# Side-chain preferences at the surface of a MYND-type protein

A methionine on one of the target's helices lay against both the second and third helices of the starting binder, with a phenylalanine close by. The target was a MYND-type domain-containing protein from Dikarya, possibly a single domain of it, and the binder was a 65-residue helical miniprotein.

Target sequence: MTACASCAKEDVTLRCSACKHVSYCNAECQKKDWKSHKPICQLAQGKMPKFKETFVGADGHELLPDPDEWWKGLSETDSFIRLIDAYRLRVEDEYMFEGEAGGLYGGENPPVADFRRFLRLAEDRDAVPPWWNAQKRKECIQFSLTDKWANISYAVEKSDIREHYGNPFMPMNLREIGRKVHGYMPGEF

Starting binder: MGRISRQDRELLEILAAKARDGLLTHEEYRFLRRAAKRALKNANDEDREEIIEIFEEIDDNFLPR

The predicted pose of the binder on its target:
């Protein structure tokens, strides 16, 4: 049974001629759906779509994942990057809103012991992926010392995060990871 | 299926007003996540851009760095 991608009418027969992955009632329904379908169509044809902010998340990663299962659908490497960035943003938030000079501001360079403490707390609060173990903690720390983006020696701001991920909600997503780890949001009283 | 509902738009605007006035609580900020997710569920491209703009305003007024 094939449903129209635009209006959900059943038993439709007009297929997108370029990718053949979606069907429509008629050309009007197809035209209405094009902006939403275009990136999927390009991927099906082996092309790299140019993602605008309006299509972020539907094509690769959830814009607003469940905070309790933030790792769901992520690779191991992407999970490491999320933990590192949650840590980095939390260091910034605590510095800005609580006057705490931790992490890279606390005199340790690189702040390995501080990041390890963050990861151990994340383990204690069940804020790590189910495949996580002590070896993966070591790998994550090593990754955080060598990656060009997710490096604990460098500060990060909301605008950097929005640009890097192409997801305007990512600062909130990372802060929710930090809340799960610490039990509260920065500045929460 | 279609456009952001009037109720969802009004909810986001209320949260935005509270954020501009410095009155948004942490509980309301966390609630923003659910409100944004519901508003985005069936949003068209134009509504999605509007929702993102409202969200960024709230977030920048709540945690401005």

Nothing here was measured: the structures were predicted, and every reported effect rests on a computed assessment of the interface. In each round a script made substitutions in the baseline, the best binder so far. All substitutions refer to the binder.

## The second and third helices

Round 1 introduced H26M+I52R. H26, on the second helix, had rested on target M185, G187 and E188 and hydrogen-bonded to the P186 backbone; I52, on the third, had lain against target P168 and F169. Predicted binding was weaker, and the variant could not be placed reliably. Losing a polar ring or bringing charge to a nonpolar patch could each have been responsible.

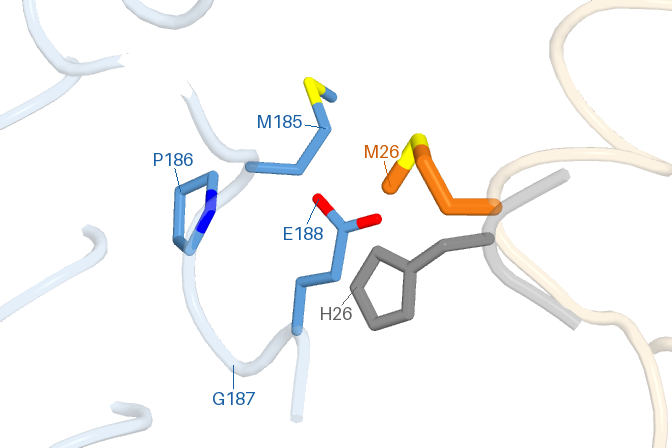
H26M overlaid on the earlier pose near target M185, P186, G187 and E188, with the old side chain gray, the new one orange and target residues blue. In every panel, a dashed line is a polar contact in that particular model; the description keeps to bonds found in a majority of the models.

Round 2 made R33M+R48V. R33 had touched target L64, P67 and M172, hydrogen-bonding to N173 and the L64 and P65 backbones, whereas R48 only grazed target L63. The calculation disfavored the pair and gave no dependable pose. R33M was the likelier cause, since a methionine side chain cannot donate those bonds.

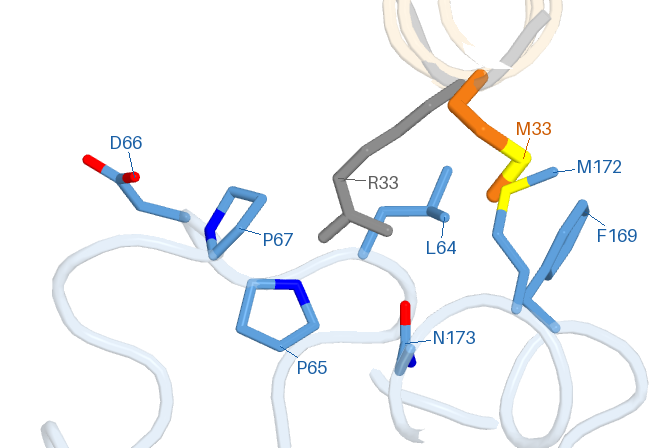
R33M overlaid on the earlier pose near target L64, P65, M172 and N173.

In round 3, D59K replaced a third-helix aspartate that formed salt bridges with target K158, R162 and R175. The predicted effect was negative, and the binder's position became uncertain. Lysine probably turned attraction to this basic cluster into repulsion.

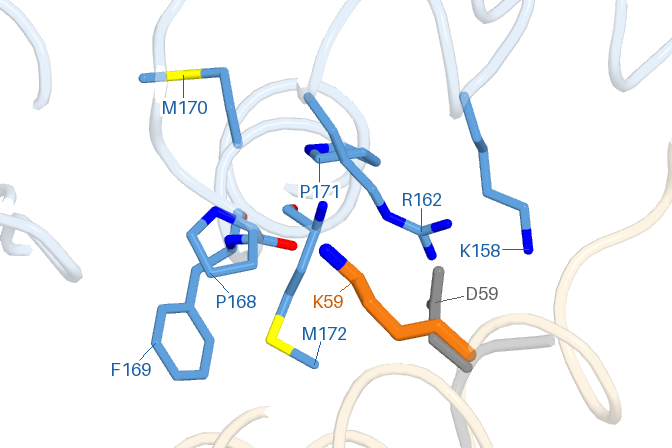
D59K overlaid on the earlier pose near target K158 and R162.

Round 4 brought E27K+E28N, at two second-helix positions without lasting target contacts. Predicted binding was stronger, and this became the baseline. K27 lay against target M48, and N28 brushed L43 and M48. The first helix also engaged: binder Q7 hydrogen-bonded to the target S36 backbone, and binder I14 met target L43 and A44. Removing two negative charges may have eased the approach to this nonpolar patch, though neither substitution was tested alone.

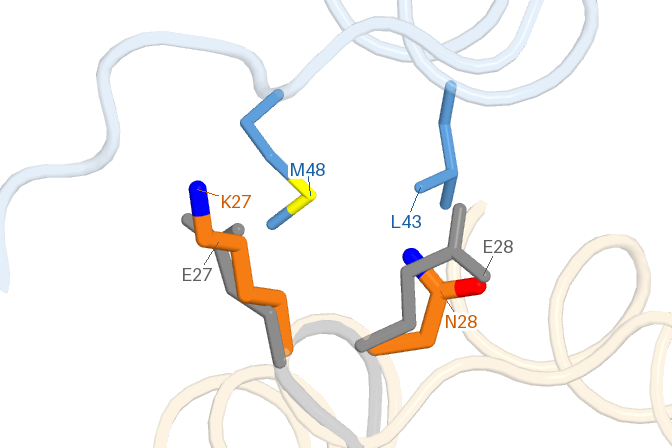
E27K+E28N with target L43 and M48.

Round 5 combined R30Q+L32F on the same helix. R30 had paired with target E188 while lying against the like-charged R179, and L32 had touched target M172. Predicted binding was far weaker, with no trustworthy pose. A lost salt bridge, crowding by the larger ring, or both might explain this.

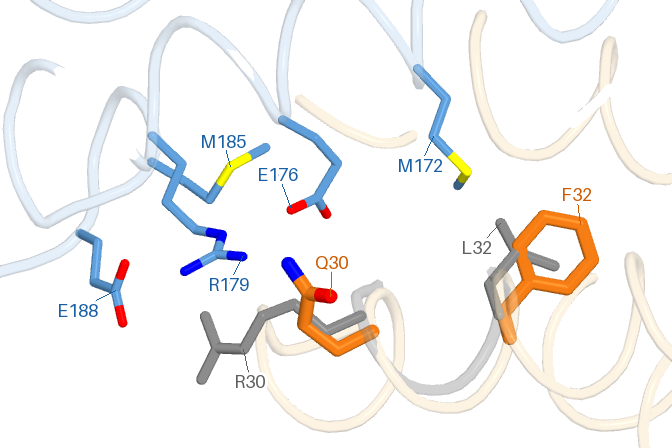
R30Q+L32F overlaid on the earlier pose near target M172, R179 and E188.

Round 6 made H26P+K41R. H26 had contacted the target loop from M185 to E188, and K41, further along the second helix, had touched target T54 and V56. The pair was predicted to diminish binding. P26 kept M185 and E188 but lost G187 and the bond to P186, while R41 only skimmed target E53, T54 and F55. Several first-helix contacts also disappeared. Proline's inability to donate a hydrogen bond plausibly contributed.

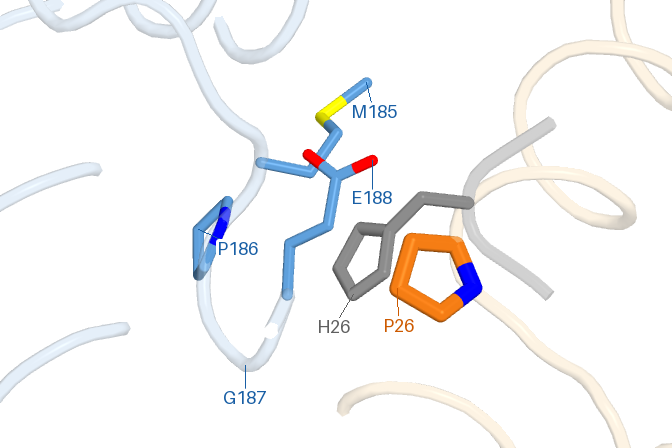
H26P with target M185, P186, G187 and E188.

In round 7, K27G+D59I replaced the lysine on target M48 and the aspartate facing the basic cluster. The calculation strongly disfavored the variant and could not settle on a pose. Isoleucine offers no charge to the cluster, and glycine tends to loosen helices, so either may have mattered.

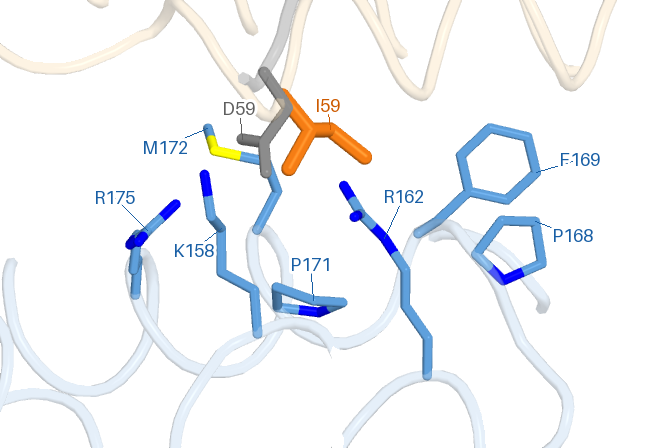
D59I with target K158, R162 and R175.

Round 8 introduced Q7E+F55Y. Q7 had bonded to the target S36 backbone and touched P39; binder F55, on the third helix, had rested on target F169 and M172. The predicted effect was negative. The binder shifted, and E7 held no regular contact, although Y55 kept both partners. Binder K37 gained a salt bridge to target E62, but binder R6, E10 and L11 lost contacts. Glutamate cannot donate glutamine's hydrogen bond, which may have loosened the first helix.

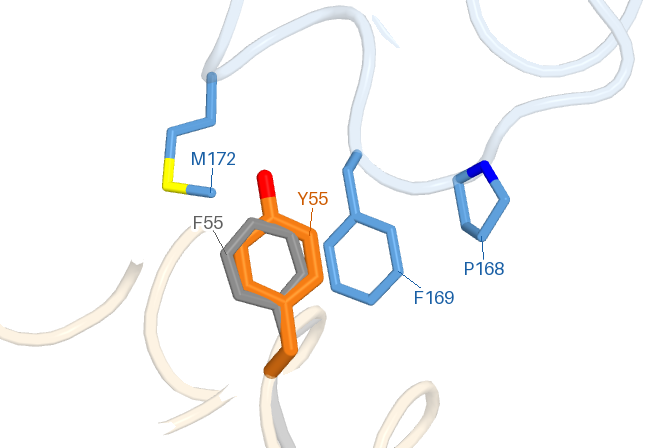
F55Y with target P168, F169 and M172.

Round 9 made R33I+K37A. Both second-helix residues had touched target L64; K37 bonded to its backbone, and R33 to N173 and the P65 backbone. Predicted binding was weaker. I33 lay against target L64, F169 and M172, and A37 against L64 and F169, but the hydrogen bonds were gone. Nonpolar contact apparently could not replace long side chains donating bonds to this loop.

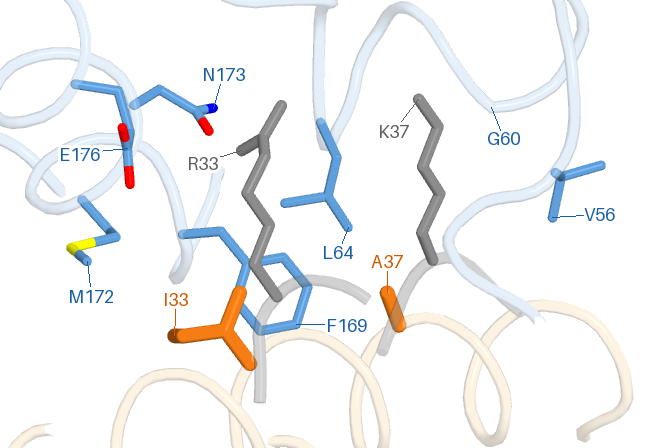
R33I+K37A with target L64, F169, M172 and N173.

## The binder's tail and the target's terminal loop

Round 10 introduced L63Y in the binder's C-terminal tail. The leucine had touched target F97 and R175, with a backbone hydrogen bond to K158. The substitution was predicted to boost binding greatly and entered the baseline. Y63 kept those contacts, reached target M185 and P186, and hydrogen-bonded to the P186 backbone. Binder R30 gained target E176 and M185, while binder R6 and Q7 lost contacts. The ring probably filled the site better and positioned its hydroxyl by the backbone carbonyl.

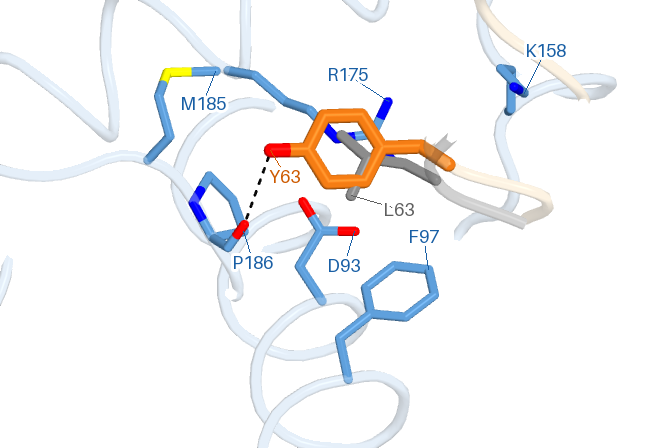
L63Y with target F97, R175, M185 and P186.

Round 11 paired K41R+Y63M. K41 had by then only grazed target E53 and F55, while Y63 spanned F97, R175, M185 and P186. The predicted effect was strongly negative. R41 rested on target F55; M63 retained F97, R175 and P186 but lost M185 and the bond to P186. A flexible chain without a hydroxyl seemed a poor replacement for tyrosine, though R41 may have contributed.

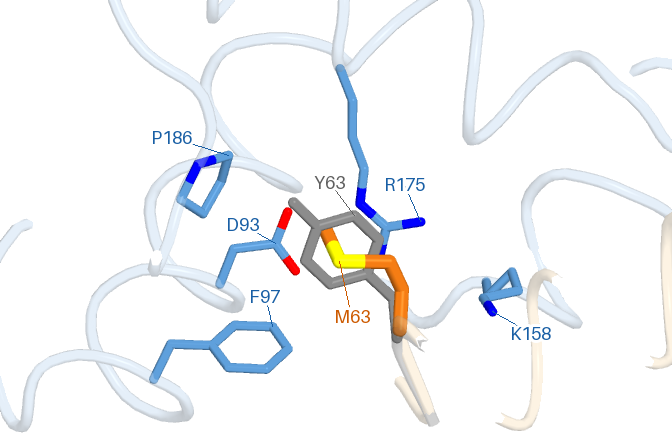
Y63M with target F97, R175 and P186.

In round 12, H26P was made alone. The histidine had touched target M185, G187 and E188 and bonded to the P186 and E188 backbones. The calculation disfavored it. P26 touched only E188, suggesting that histidine's reach and hydrogen bonding helped hold this loop.

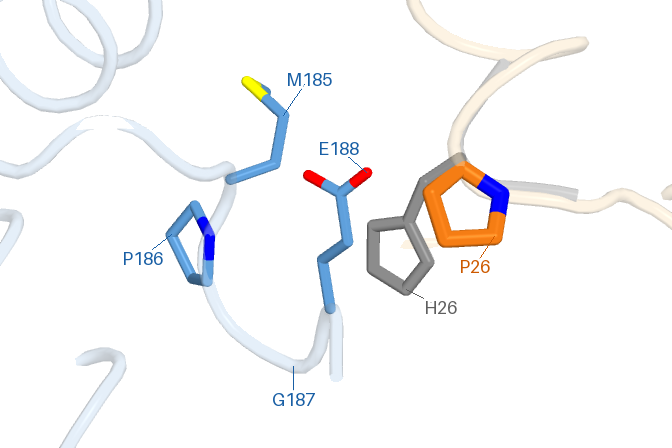
H26P with target M185, P186, G187 and E188.

Round 13 applied H26P+K41R, replacing that histidine and the lysine that brushed target E53 and F55. Predicted binding was weaker. P26 again kept only E188, and R41 lay against target E53. Proline alone had been unfavorable, so it could account for the result without any harm from arginine.

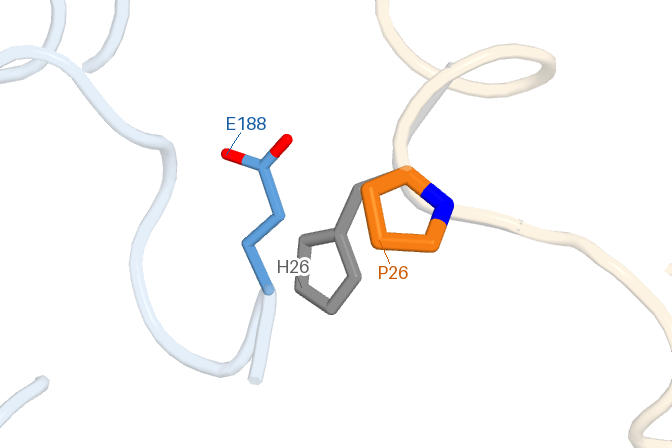
H26P with target E188.

Round 14 made R30Q+Y63F. R30 had formed a salt bridge with target E176 and touched R179 and M185, and Y63 had bonded to the target P186 backbone. The pair was predicted to diminish binding sharply. Q30 scarcely reached E176 and R179, and F63 kept only R175 and the backbone bond to K158. The hydroxyl may have been needed to seat the ring, but the lost salt bridge was also a possible cause.

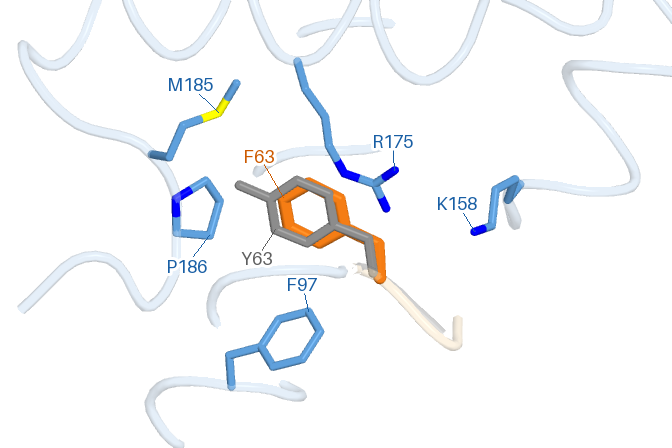
Y63F with target F97, R175, M185 and P186.

## Around the basic cluster

Round 15 combined D59S+Y63F. D59 had paired with target K158 and R162, and Y63 had lain between target F97 and P186. Predicted binding was far weaker, and no reliable pose emerged. Removing the charge and the hydroxyl together probably undermined two neighboring anchors, whose shares could not be separated.

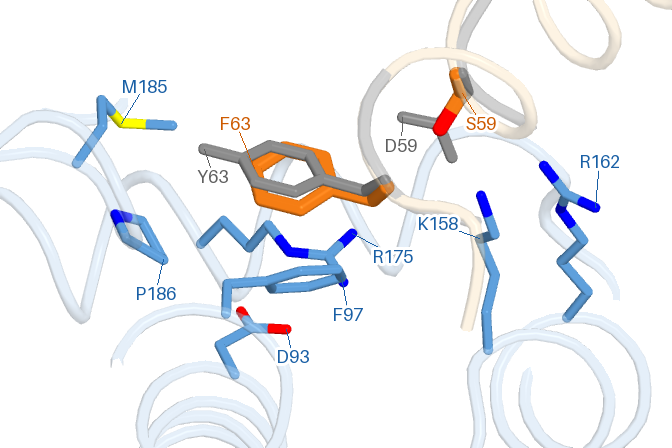
D59S+Y63F overlaid on the earlier pose near target K158, R162, R175 and P186.

Round 16 introduced R34L+D59E. R34, on the second helix, had no persistent target contact; D59 had salt bridges to target K158 and R162 and a backbone bond to K158. The calculation favored the pair, which was retained. L34 grazed target F51, while E59 lay along K158 and paired with R175 instead. Binder I14 gained target S36 and P39, and binder L15 gained I40. Glutamate's extra length may have suited the cluster, although the benefit could not be assigned to either substitution.

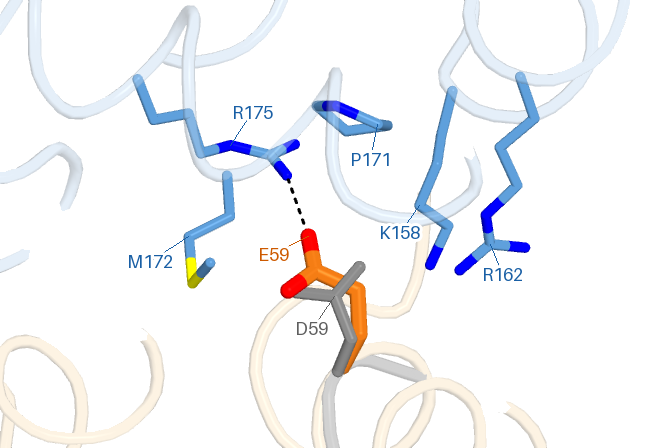
D59E with target K158, R162 and R175.

## The interface as a whole

The best design came from round 16 and carried E27K+E28N+R34L+D59E+L63Y. Its predicted binding was far stronger than that of the starting binder, and its interface was modelled with confidence.

Final binder: MGRISRQDRELLEILAAKARDGLLTHKNYRFLRLAAKRALKNANDEDREEIIEIFEEIEDNFYPR

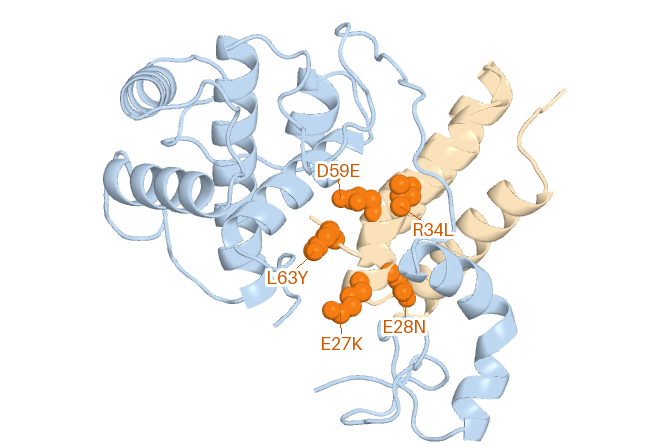
The final complex, with the target pale blue, the binder pale orange and side chains differing from the start as orange spheres.

The predictions favored, most clearly, tyrosine at binder position 63, with its ring among target F97, R175, M185 and P186 and a hydrogen bond to the P186 backbone. They also favored an acid at 59, facing target K158, R162 and R175, and histidine at 26, against the loop from M185 to E188. The best design kept R30 paired with target E176, and R33 and K37 as hydrogen-bond donors to the L64 backbone. Binder L32, I52 and F55 covered the nonpolar patch of target P168, F169 and M172, and the lysine and asparagine at 27 and 28 were jointly preferred to glutamates.

Lysine at 59 and proline at 26 were each disfavored alone and were the clearest things to avoid. On evidence from paired substitutions only, the predictions also argued against uncharged residues at 30 and 59, nonpolar ones at 33 and 37, and methionine or phenylalanine at 63.